# Antibody Fv variants against a barstar domain-containing protein

The target was a barstar (barnase inhibitor) domain-containing protein: MASKQKLHLDGSEFSTLEGFYDHVSLRIIPGAEWGRNLDAFNDILRGGFGTPEEGFILCWDNHEISKRNLGYVETARQLRKRLERCHPSNTASVENYLAEALKNEGPTVFDWLVEIIQRHCPGGNEEADGIELILR

Starting Fv, with each chain numbered sequentially: VH: QVQLVQSGAEVKKPGSSVKVSCKASGGIFSIYGIHWVRQAPGQGLEYLGYIVALNGFTNYNEKFKGRVTITADKSTSTAYMELSSLRSEDTAVYYCARDNLFDDDSDFEYWGQGTMVTVSS VL: DVVMTQSPLSLPVTLGQPASISCRSSQSLLSPAGINYLYWFQQRPGQSPRRLIYKASNRDSGVPDRFSGSGSGTDFTLKISRVEAEDVGVYYCMQISTKTITFGQGTKLEIK

Folding the sequences together gives this model.
């Protein structure tokens, strides 16, 4: 097989992490049930939930919109939600990260998602999963 | 499936340093807290400290401040614990354990296999 | 620091009989949200610790239902309804607070 299946994300169709999960349900794993969290998204990239086990090409259309929408404002929102629910030993670390995000510093939600995908791409720790990422 | 794989056993002389590694696979290392715990032969568990890989935030047990340094390398999904100025009482099995910043129920759910560090002259 | 005190430290048990391990903290482990940050671990001979119970009473997946945790605030109990040979090992309680993580001394469970 010379080419892999292409699957598409459209950055214009979601503006939050929860919206990203909805979009994955619709476009990447239609008809499958999944945990709707970062670990479960990582598992999808291994060929779980009906995706090709030999890998696929993930085209992130309108990715600059996603980079903006899943930027520091959304990152701060996610970290505030975490502070309401994290256990005591993590409070200081989450507060520190939130302070960075409020200064437009540190990784964003978009960065988290790209990092997860890149682990399964050439050069990543799980490159054998055969993922290719195209940002357009 | 999440796994924590630690570096192999070490024999060290008093006054030297040891650096133990803990590689996290099967998950998203950047959002983990990696904790370090030790157990001297025939003794209980003793907490050393942790790092959050995402931003390098560390917190150390006061007993070990000045001797312990915990670091993380996101590119290899590996955390490190370095203990300096080793003494014979630092002879122990050193464990890493993991939590997930975004999972309330993950605290110390996964443990490494342990690394025996022996300090002898 | 929060001091965690286990009793007994040595627990010989006849196969098939119940076992009970007490863990007491020097400070309340109950958060304002009503969550007790108290955990139980089993360490079989030659193995890494394995989490049995999280947040005082929640049993991990794959842990037999003969194990149960209870208690709140400063007093906590791990119970084994019917001890089996595979239960031999050392049991630790652990607390998580904003500044520290500390373990009880351990309870060695043996078949007599």
């Amino acid at each position: 097989m010379a080419s892999k299946q292409k699957l598409h994300l459209d950055g214009s169709e979601f503006s939050t992490l929860e919206g990203f999960y909805d979009h994955v349900s619709l476009r990447i794993i239609p008809g499958a049930e999944w945990g709707r969290n970062l670990d479960a998204f990582n598992d999808i990239l291994r060929g779980g939930f009906g995706t090709p086990e030999e890998g696929f090409i993930l085209c992130w259309d309108n990715h600059e919109i996603s980079k903006r929408n899943l930027g520091y404002v959304e990152t701060a929102r996610q970290l505030r939600k975490r502070l309401e629910r994290c256990h005591p030993s993590n409070t200081a670390s989450v507060e520190n990260y939130l302070a960075e995000a409020l200064k437009n510093e540190g990784p964003t939600v978009f960065d988290w998602l790209v990092e997860i995908i890149q682990r399964h791409c050439p050069g990543g720790n799980e490159e054998a999963d055969g993922i290719e990422l195209i940002l357009r | 499936q999440v796994q924590l794989v630690q570096s192999g056993a070490e024999v060290k002389k008093p006054g030297s340093s040891v650096k133990v590694s803990c590689k996290a696979s099967g998950g998203i290392f950047s959002i983990y807290g990696i904790h370090w715990v030790r157990q001297a032969p025939g003794q209980g568990l003793e907490y050393l400290g942790y790092i959050v890989a995402l931003n390098g935030f560390t917190n150390y047990n006061e007993k070990f401040k000045g001797r312990v340094t915990i670091t993380a390398d996101k590119s290899t999904s590996t955390a490190y614990m370095e203990l300096s100025s080793l003494r014979s009482e630092d002879t122990a099995v050193y464990y890493c354990a993991r939590d997930n910043l975004f999972d309330d129920d993950s605290d110390f759910e996964y443990w490494g296999q342990g690394t025996m560090v022996t300090v002898s002259s | 620091d929060v001091v965690m005190t286990q009793s007994p430290l040595s627990l010989p048990v006849t196969l098939g009989q119940p076992a009970s391990i007490s863990c007491r903290s020097s400070q309340s482990l109950l958060s304002p949200a009503g969550i007790n940050y108290l955990y139980w671990f089993q360490q079989r001979p030659g193995q890494s610790p394995r989490r049995l119970i999280y947040k005082a009473s929640n049993r991990d997946s794959g842990v037999p239902d003969r194990f149960s945790g209870s208690g709140s605030g400063t007093d906590f109990t791990l119970k084994i309804s019917r001890v089996e040979a595979e239960d031999v090992g050392v049991y630790y309680c652990m607390q998580i607070s904003t500044k520290t993580i500390t373990f009880g001394q351990g309870t060695k469970l043996e078949i007599k």

All structures and binding outcomes here came from computed predictions rather than measurements.

Mutant 1. Heavy-chain V52→E and F57→D together ranked lower than the starting design, which remained the baseline. F57 had rested against target A92, S93 and N96, while V52 only grazed target S93. The mutant could not be placed reliably on the target. Trading a ring for a short acid probably removed useful packing against this helix, although the two changes were not separated.

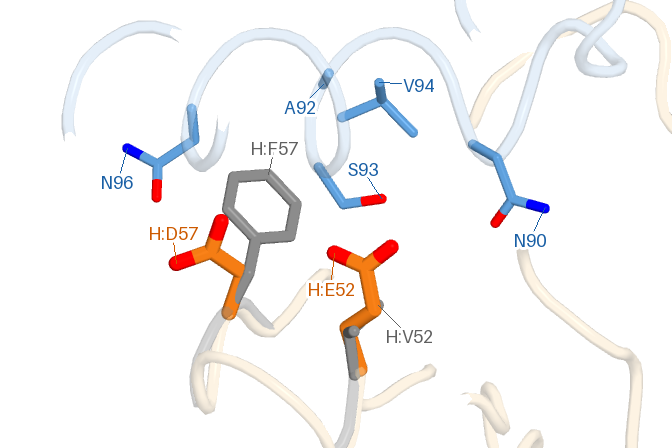
Heavy-chain F57→D and V52→E are overlaid on the earlier design's pose near target A92, S93 and N96, with old side chains gray, new ones orange and target residues blue. These views use one predicted model apiece and draw its polar contacts as dashes; the description keeps to bonds found in a majority of the models.

Mutant 2. Heavy-chain D104→S with light-chain S97→K gave a large predicted loss. D104 had formed a salt bridge with target R82 and lain against R85, whereas S97 had only brushed target P88 and S89. No dependable bound structure emerged. Removing an acid beside two arginines was a plausible cause, but the added lysine may also have contributed.

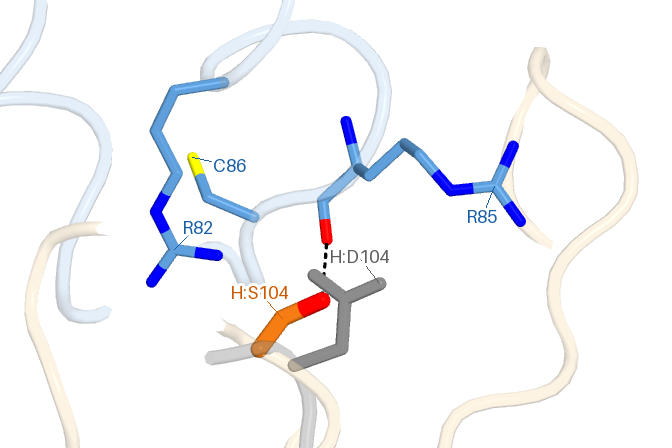
Heavy-chain D104→S is shown beside target R82, R85 and C86.

Mutant 3. With heavy-chain D107→H, predicted binding was reduced. This CDR-H3 aspartate had both touched and hydrogen-bonded to target H87. The mutant's placement was too uncertain to assign new contacts, but a bulkier imidazole ring may have fitted poorly beside the target's own histidine.

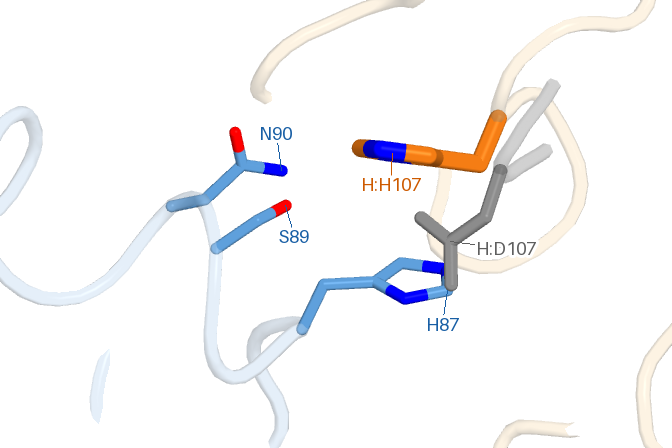
Heavy-chain D107→H appears with target H87, S89 and N90.

Mutant 4. Heavy-chain V52→N plus F102→Y came out far behind in the prediction. V52 had made little contact, but F102 in CDR-H3 had nestled against target L79, R82 and W112. A tyrosine hydroxyl could be costly to bury in such largely nonpolar surroundings. With two changes and no trustworthy model of the complex, that explanation remained tentative.

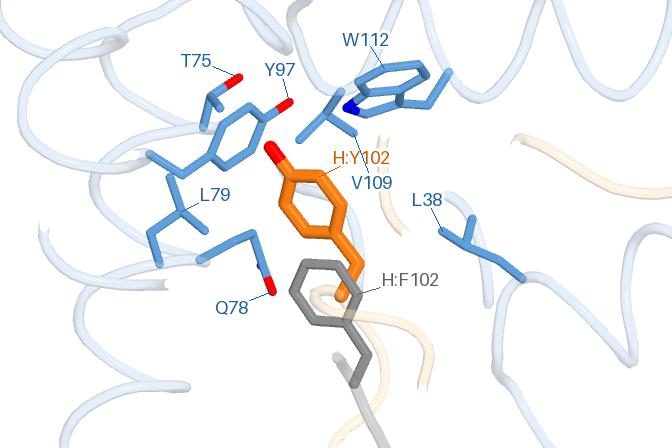
Heavy-chain F102→Y is shown among target residues including L38, L79, Y97 and W112.

Mutant 5. Combining heavy-chain F57→K and D107→N greatly reduced predicted binding. The first change removed the ring covering target A92, S93 and N96, and the second neutralized the side chain bonded to target H87. The binding geometry was left unresolved. A flexible, charged lysine seemed a poor substitute for a flat hydrophobic surface, though its share of the loss was unknown.

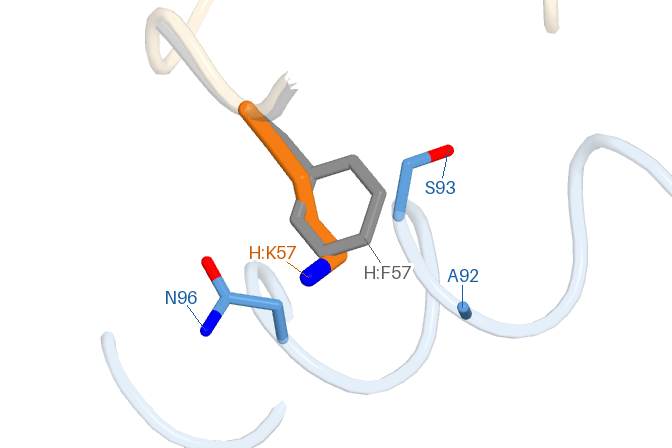
Heavy-chain F57→K is overlaid on the earlier design's pose beside target A92, S93 and N96.

Mutant 6. Heavy-chain F29→P and S30→D, neighbours in CDR-H1, ranked far lower. F29 had scarcely reached target R119, and S30 had hydrogen-bonded to target E115. The new contacts could not be modelled with confidence. Proline restricts the backbone, and putting it in place of a large aromatic residue may have distorted the loop, but this pair alone could not separate that effect from the aspartate's.

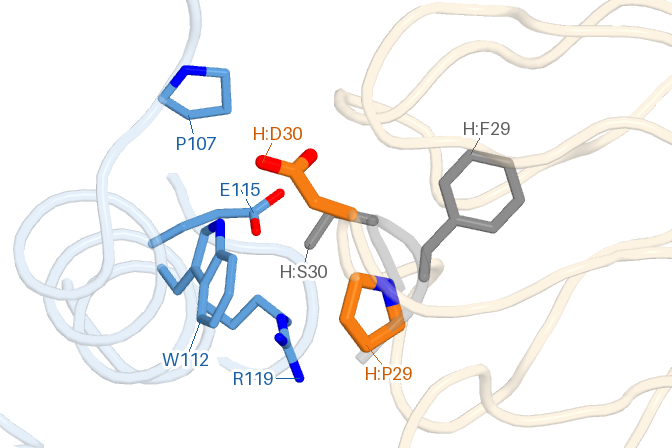
Heavy-chain F29→P and S30→D appear near target W112, E115 and R119.

Mutant 7. Heavy-chain D107→P produced a predicted gain and became the baseline. Proline still lay against target H87 but gave up the aspartate's hydrogen bond, and light-chain T98 lost its contact with target P88. The contacts therefore did not explain the gain. One possibility was that the compact, rigid proline held CDR-H3 in a suitable shape.

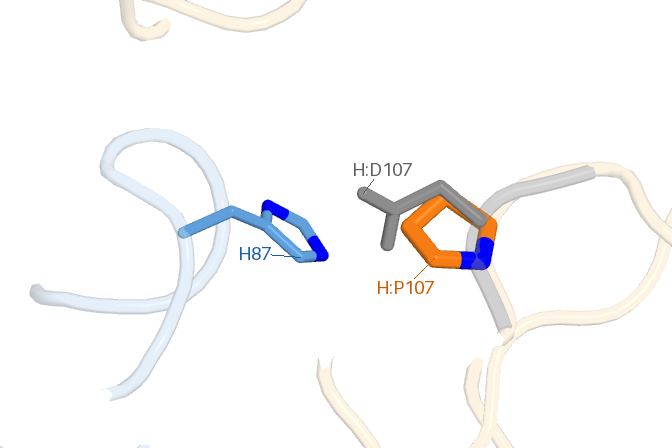
Heavy-chain D107→P is shown next to target H87.

Mutant 8. Heavy-chain S30→R came out behind the new baseline in the prediction. Arginine replaced serine's hydrogen bond to target E115 with a salt bridge and added packing there. Elsewhere, the salt bridge between heavy-chain D104 and target R82 disappeared. The local charge pair apparently did not repay the cost of accommodating a long side chain.

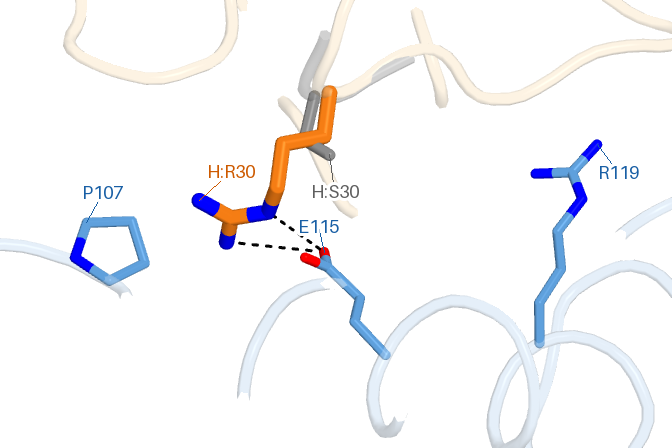
Heavy-chain S30→R appears with target P107, E115 and R119.

Mutant 9. Heavy-chain F102→M caused a large predicted loss. In the baseline, the ring contacted target L38, L79, R82 and W112, and the residue's backbone hydrogen-bonded to R82. Methionine lost both that bond and the L79 contact, probably because a thin, flexible chain filled the space less well. A new salt bridge from heavy-chain R98 to target D39 did not compensate.

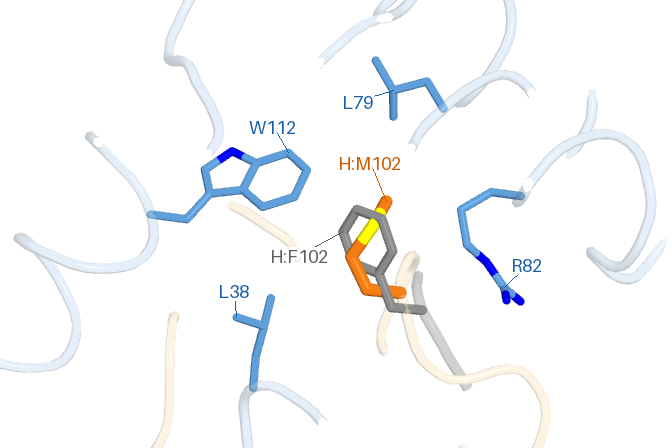
Heavy-chain F102→M is shown among target L38, L79, R82 and W112.

Mutant 10. With heavy-chain F57→E alone, predicted binding was sharply reduced. Glutamate hydrogen-bonded to target S93 and N96 and still leaned on S93, but the packing against A92 and N96 was gone. Heavy-chain N55 also lost its hydrogen bond to target N96. Despite its polar residues, this stretch of helix appeared to favor an aromatic cover over extra hydrogen bonds.

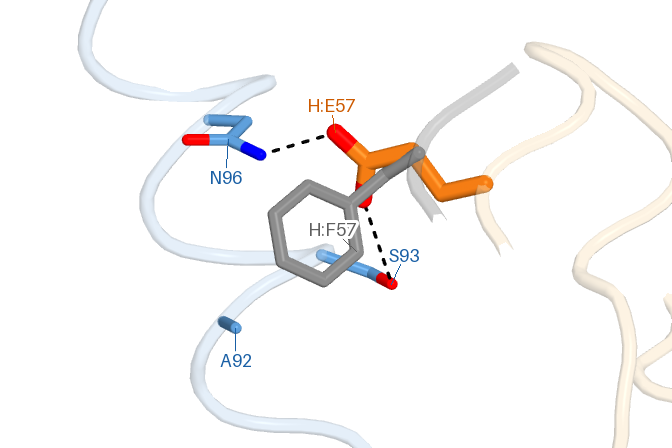
Heavy-chain F57→E appears beside target A92, S93 and N96.

Mutant 11. Heavy-chain I28→F ranked far higher and joined heavy-chain P107 in the baseline. Isoleucine had touched target L38, D39, N42 and I116. Phenylalanine kept I116 and reached W112 and E115, while its backbone hydrogen-bonded to D39. Heavy-chain Y32 also settled against target D39. The larger ring probably made better use of the hydrophobic surface around target W112 and I116.

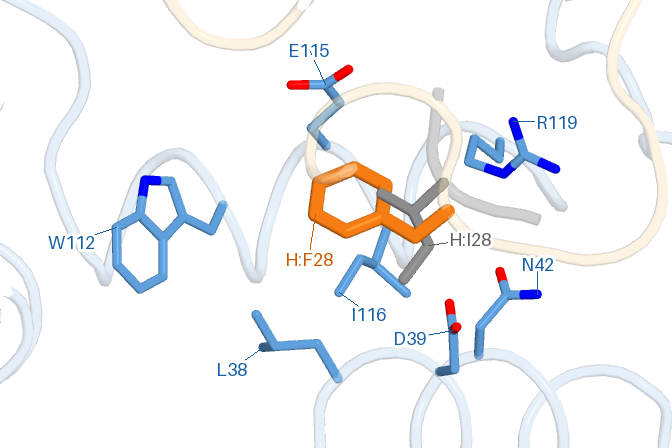
Heavy-chain I28→F is shown with target residues including L38, D39, W112, E115 and I116.

Mutant 12. Pairing heavy-chain F28→N with N100→Y led to a large predicted loss. Of the phenylalanine's contacts, N28 retained only target I116. N100 had hydrogen-bonded to target D39; Y100 lay against that residue and bonded to its backbone, while heavy-chain Y32 lost its hold on it. Both the missing ring and the rearrangement around target D39 could have mattered.

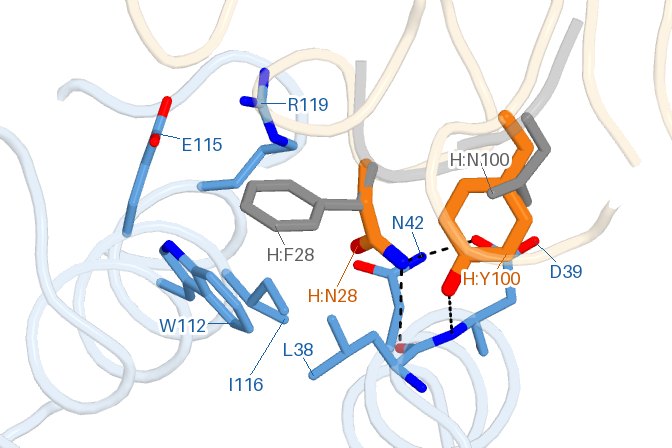
Heavy-chain F28→N and N100→Y appear near target D39, W112, E115 and I116.

Mutant 13. Heavy-chain G26→W together with S30→H ranked lower. Glycine had only skimmed target R46, whereas tryptophan lay against it and made backbone hydrogen bonds to target N42 and R46. Histidine preserved serine's hydrogen bond to target E115. These contacts offered no clear reason for the loss, though extra bulk at either position may have strained CDR-H1.

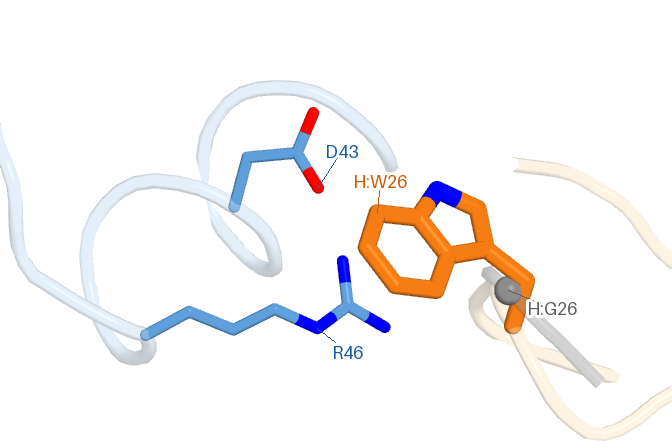
Heavy-chain G26→W is shown beside target D43 and R46.

Mutant 14. Heavy-chain L54→I with light-chain I96→T improved predicted binding, and both changes entered the baseline. I54 kept leucine's contacts with target Y97 and W112 and added target P107. T96 stayed against target H87 and gained backbone hydrogen bonding to target S89, a residue that the light-chain T98 backbone now also bonded to. Heavy-chain F28 picked up target L38 as heavy-chain F102 released it, and heavy-chain N55 hydrogen-bonded to target E100. The gain could have come from better hydrophobic fit, the new polar contacts or both.

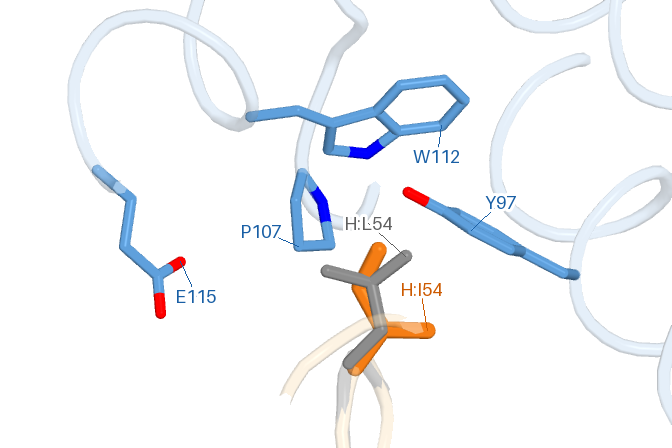
Heavy-chain L54→I appears with target Y97, P107, W112 and E115.

Mutant 15. Heavy-chain S30→D on its own left predicted binding essentially unchanged, and the baseline kept serine. The hydrogen bond to target E115 gave way to a close approach of like charges, but aspartate gained a salt bridge with target R119. That arginine lost its bonds to heavy-chain G27 and S77. These effects may have cancelled, which suggested that the proline, or its pairing with aspartate, lay behind the loss in mutant 6.

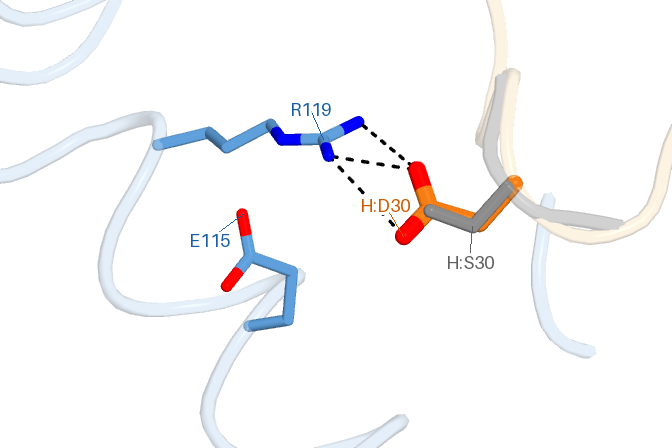
Heavy-chain S30→D is shown with target E115 and R119.

Mutant 16. Light-chain Y37→T ranked about level with the baseline and was not carried forward. The CDR-L1 tyrosine had covered target H87 and P88, which threonine hardly reached. Light-chain S31 came into contact with target P88, while light-chain T96 and T98 each lost a backbone hydrogen bond to target S89. The ring seemed dispensable, perhaps because the serine partly took its place.

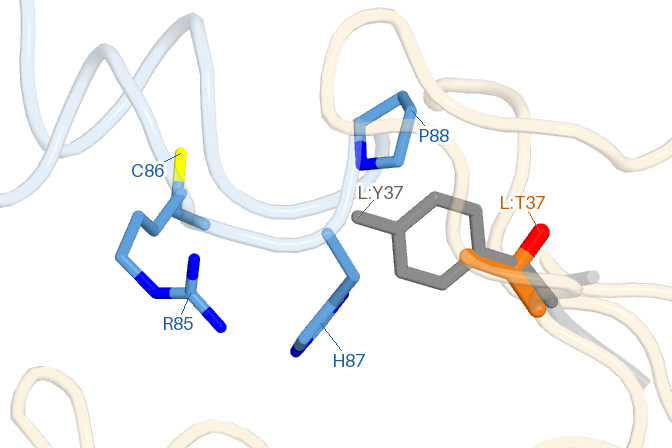
Light-chain Y37→T appears near target R85, C86, H87 and P88.

Mutant 17. Heavy-chain F57→Y came out roughly even in the prediction, so the baseline kept phenylalanine. Tyrosine covered the same target residues, A92, S93 and N96. Heavy-chain D104 gained contact with target C86, and light-chain T96 and T98 each gave up a backbone bond to target S89. Set beside the glutamate result, this suggested that the ring mattered and an added hydroxyl was tolerated.

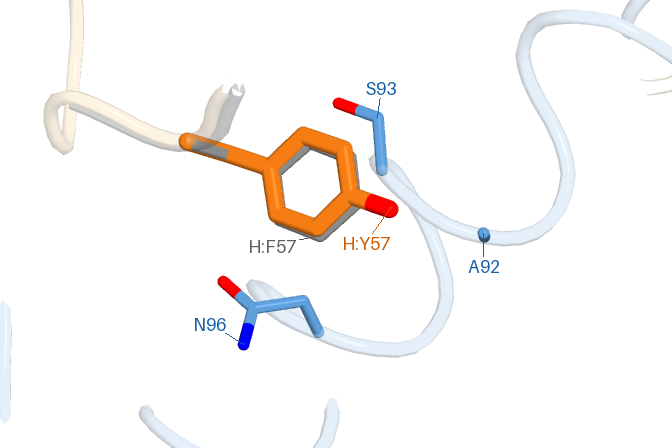
Heavy-chain F57→Y is shown beside target A92, S93 and N96.

The best design overall was mutant 14, carrying heavy-chain I28→F, L54→I and D107→P and light-chain I96→T. It ranked far higher than the starting Fv, and its interface was predicted with confidence.

Final Fv: VH: QVQLVQSGAEVKKPGSSVKVSCKASGGFFSIYGIHWVRQAPGQGLEYLGYIVAINGFTNYNEKFKGRVTITADKSTSTAYMELSSLRSEDTAVYYCARDNLFDDDSPFEYWGQGTMVTVSS VL: DVVMTQSPLSLPVTLGQPASISCRSSQSLLSPAGINYLYWFQQRPGQSPRRLIYKASNRDSGVPDRFSGSGSGTDFTLKISRVEAEDVGVYYCMQTSTKTITFGQGTKLEIK

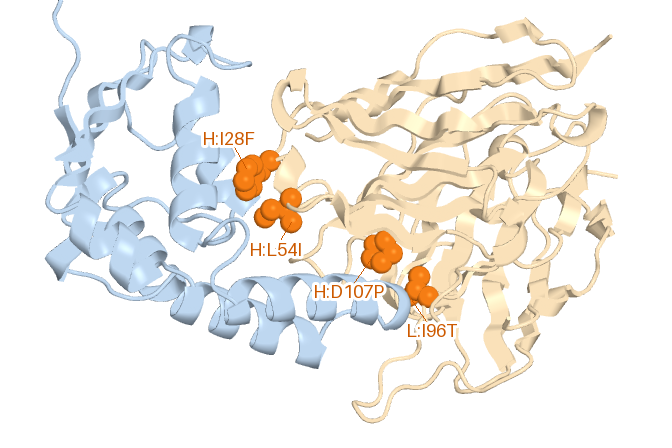
The whole final complex is shown with the target pale blue, the binder pale orange and the side chains that differ from the start as orange spheres.

Against this target, the predictions favored an aromatic side chain in each heavy-chain CDR. Heavy-chain F28 covered target L38, W112, E115 and I116. Either F or Y at heavy-chain 57 suited target A92, S93 and N96. Heavy-chain F102 sat against target R82 and W112, where methionine was a poor substitute and tyrosine appeared only in a losing pair. Proline was the preferred residue tried at heavy-chain 107, beside target H87. Heavy-chain I54 and light-chain T96 were favored together, one extending hydrophobic contact and the other adding backbone bonds to target S89.

Polar contacts surrounded this packing in the final model. Heavy-chain D104 paired with target R82, heavy-chain Y32, R98 and N100 engaged target D39, and heavy-chain D99 bonded to target H87 and N90, although none of these binder residues was changed alone. Heavy-chain 30 accepted a small residue, S or D, and light-chain 37 did not need its ring.

The predictions disfavored charged replacements at heavy-chain 57, arginine at heavy-chain 30 and histidine at heavy-chain 107. Paired changes also argued, less directly, against proline at heavy-chain 29, added bulk at heavy-chain 26 and 30, and removing the acid at heavy-chain 104. Overall, they favored keeping well-fitted rings against the target's helices over exchanging them for polar side chains.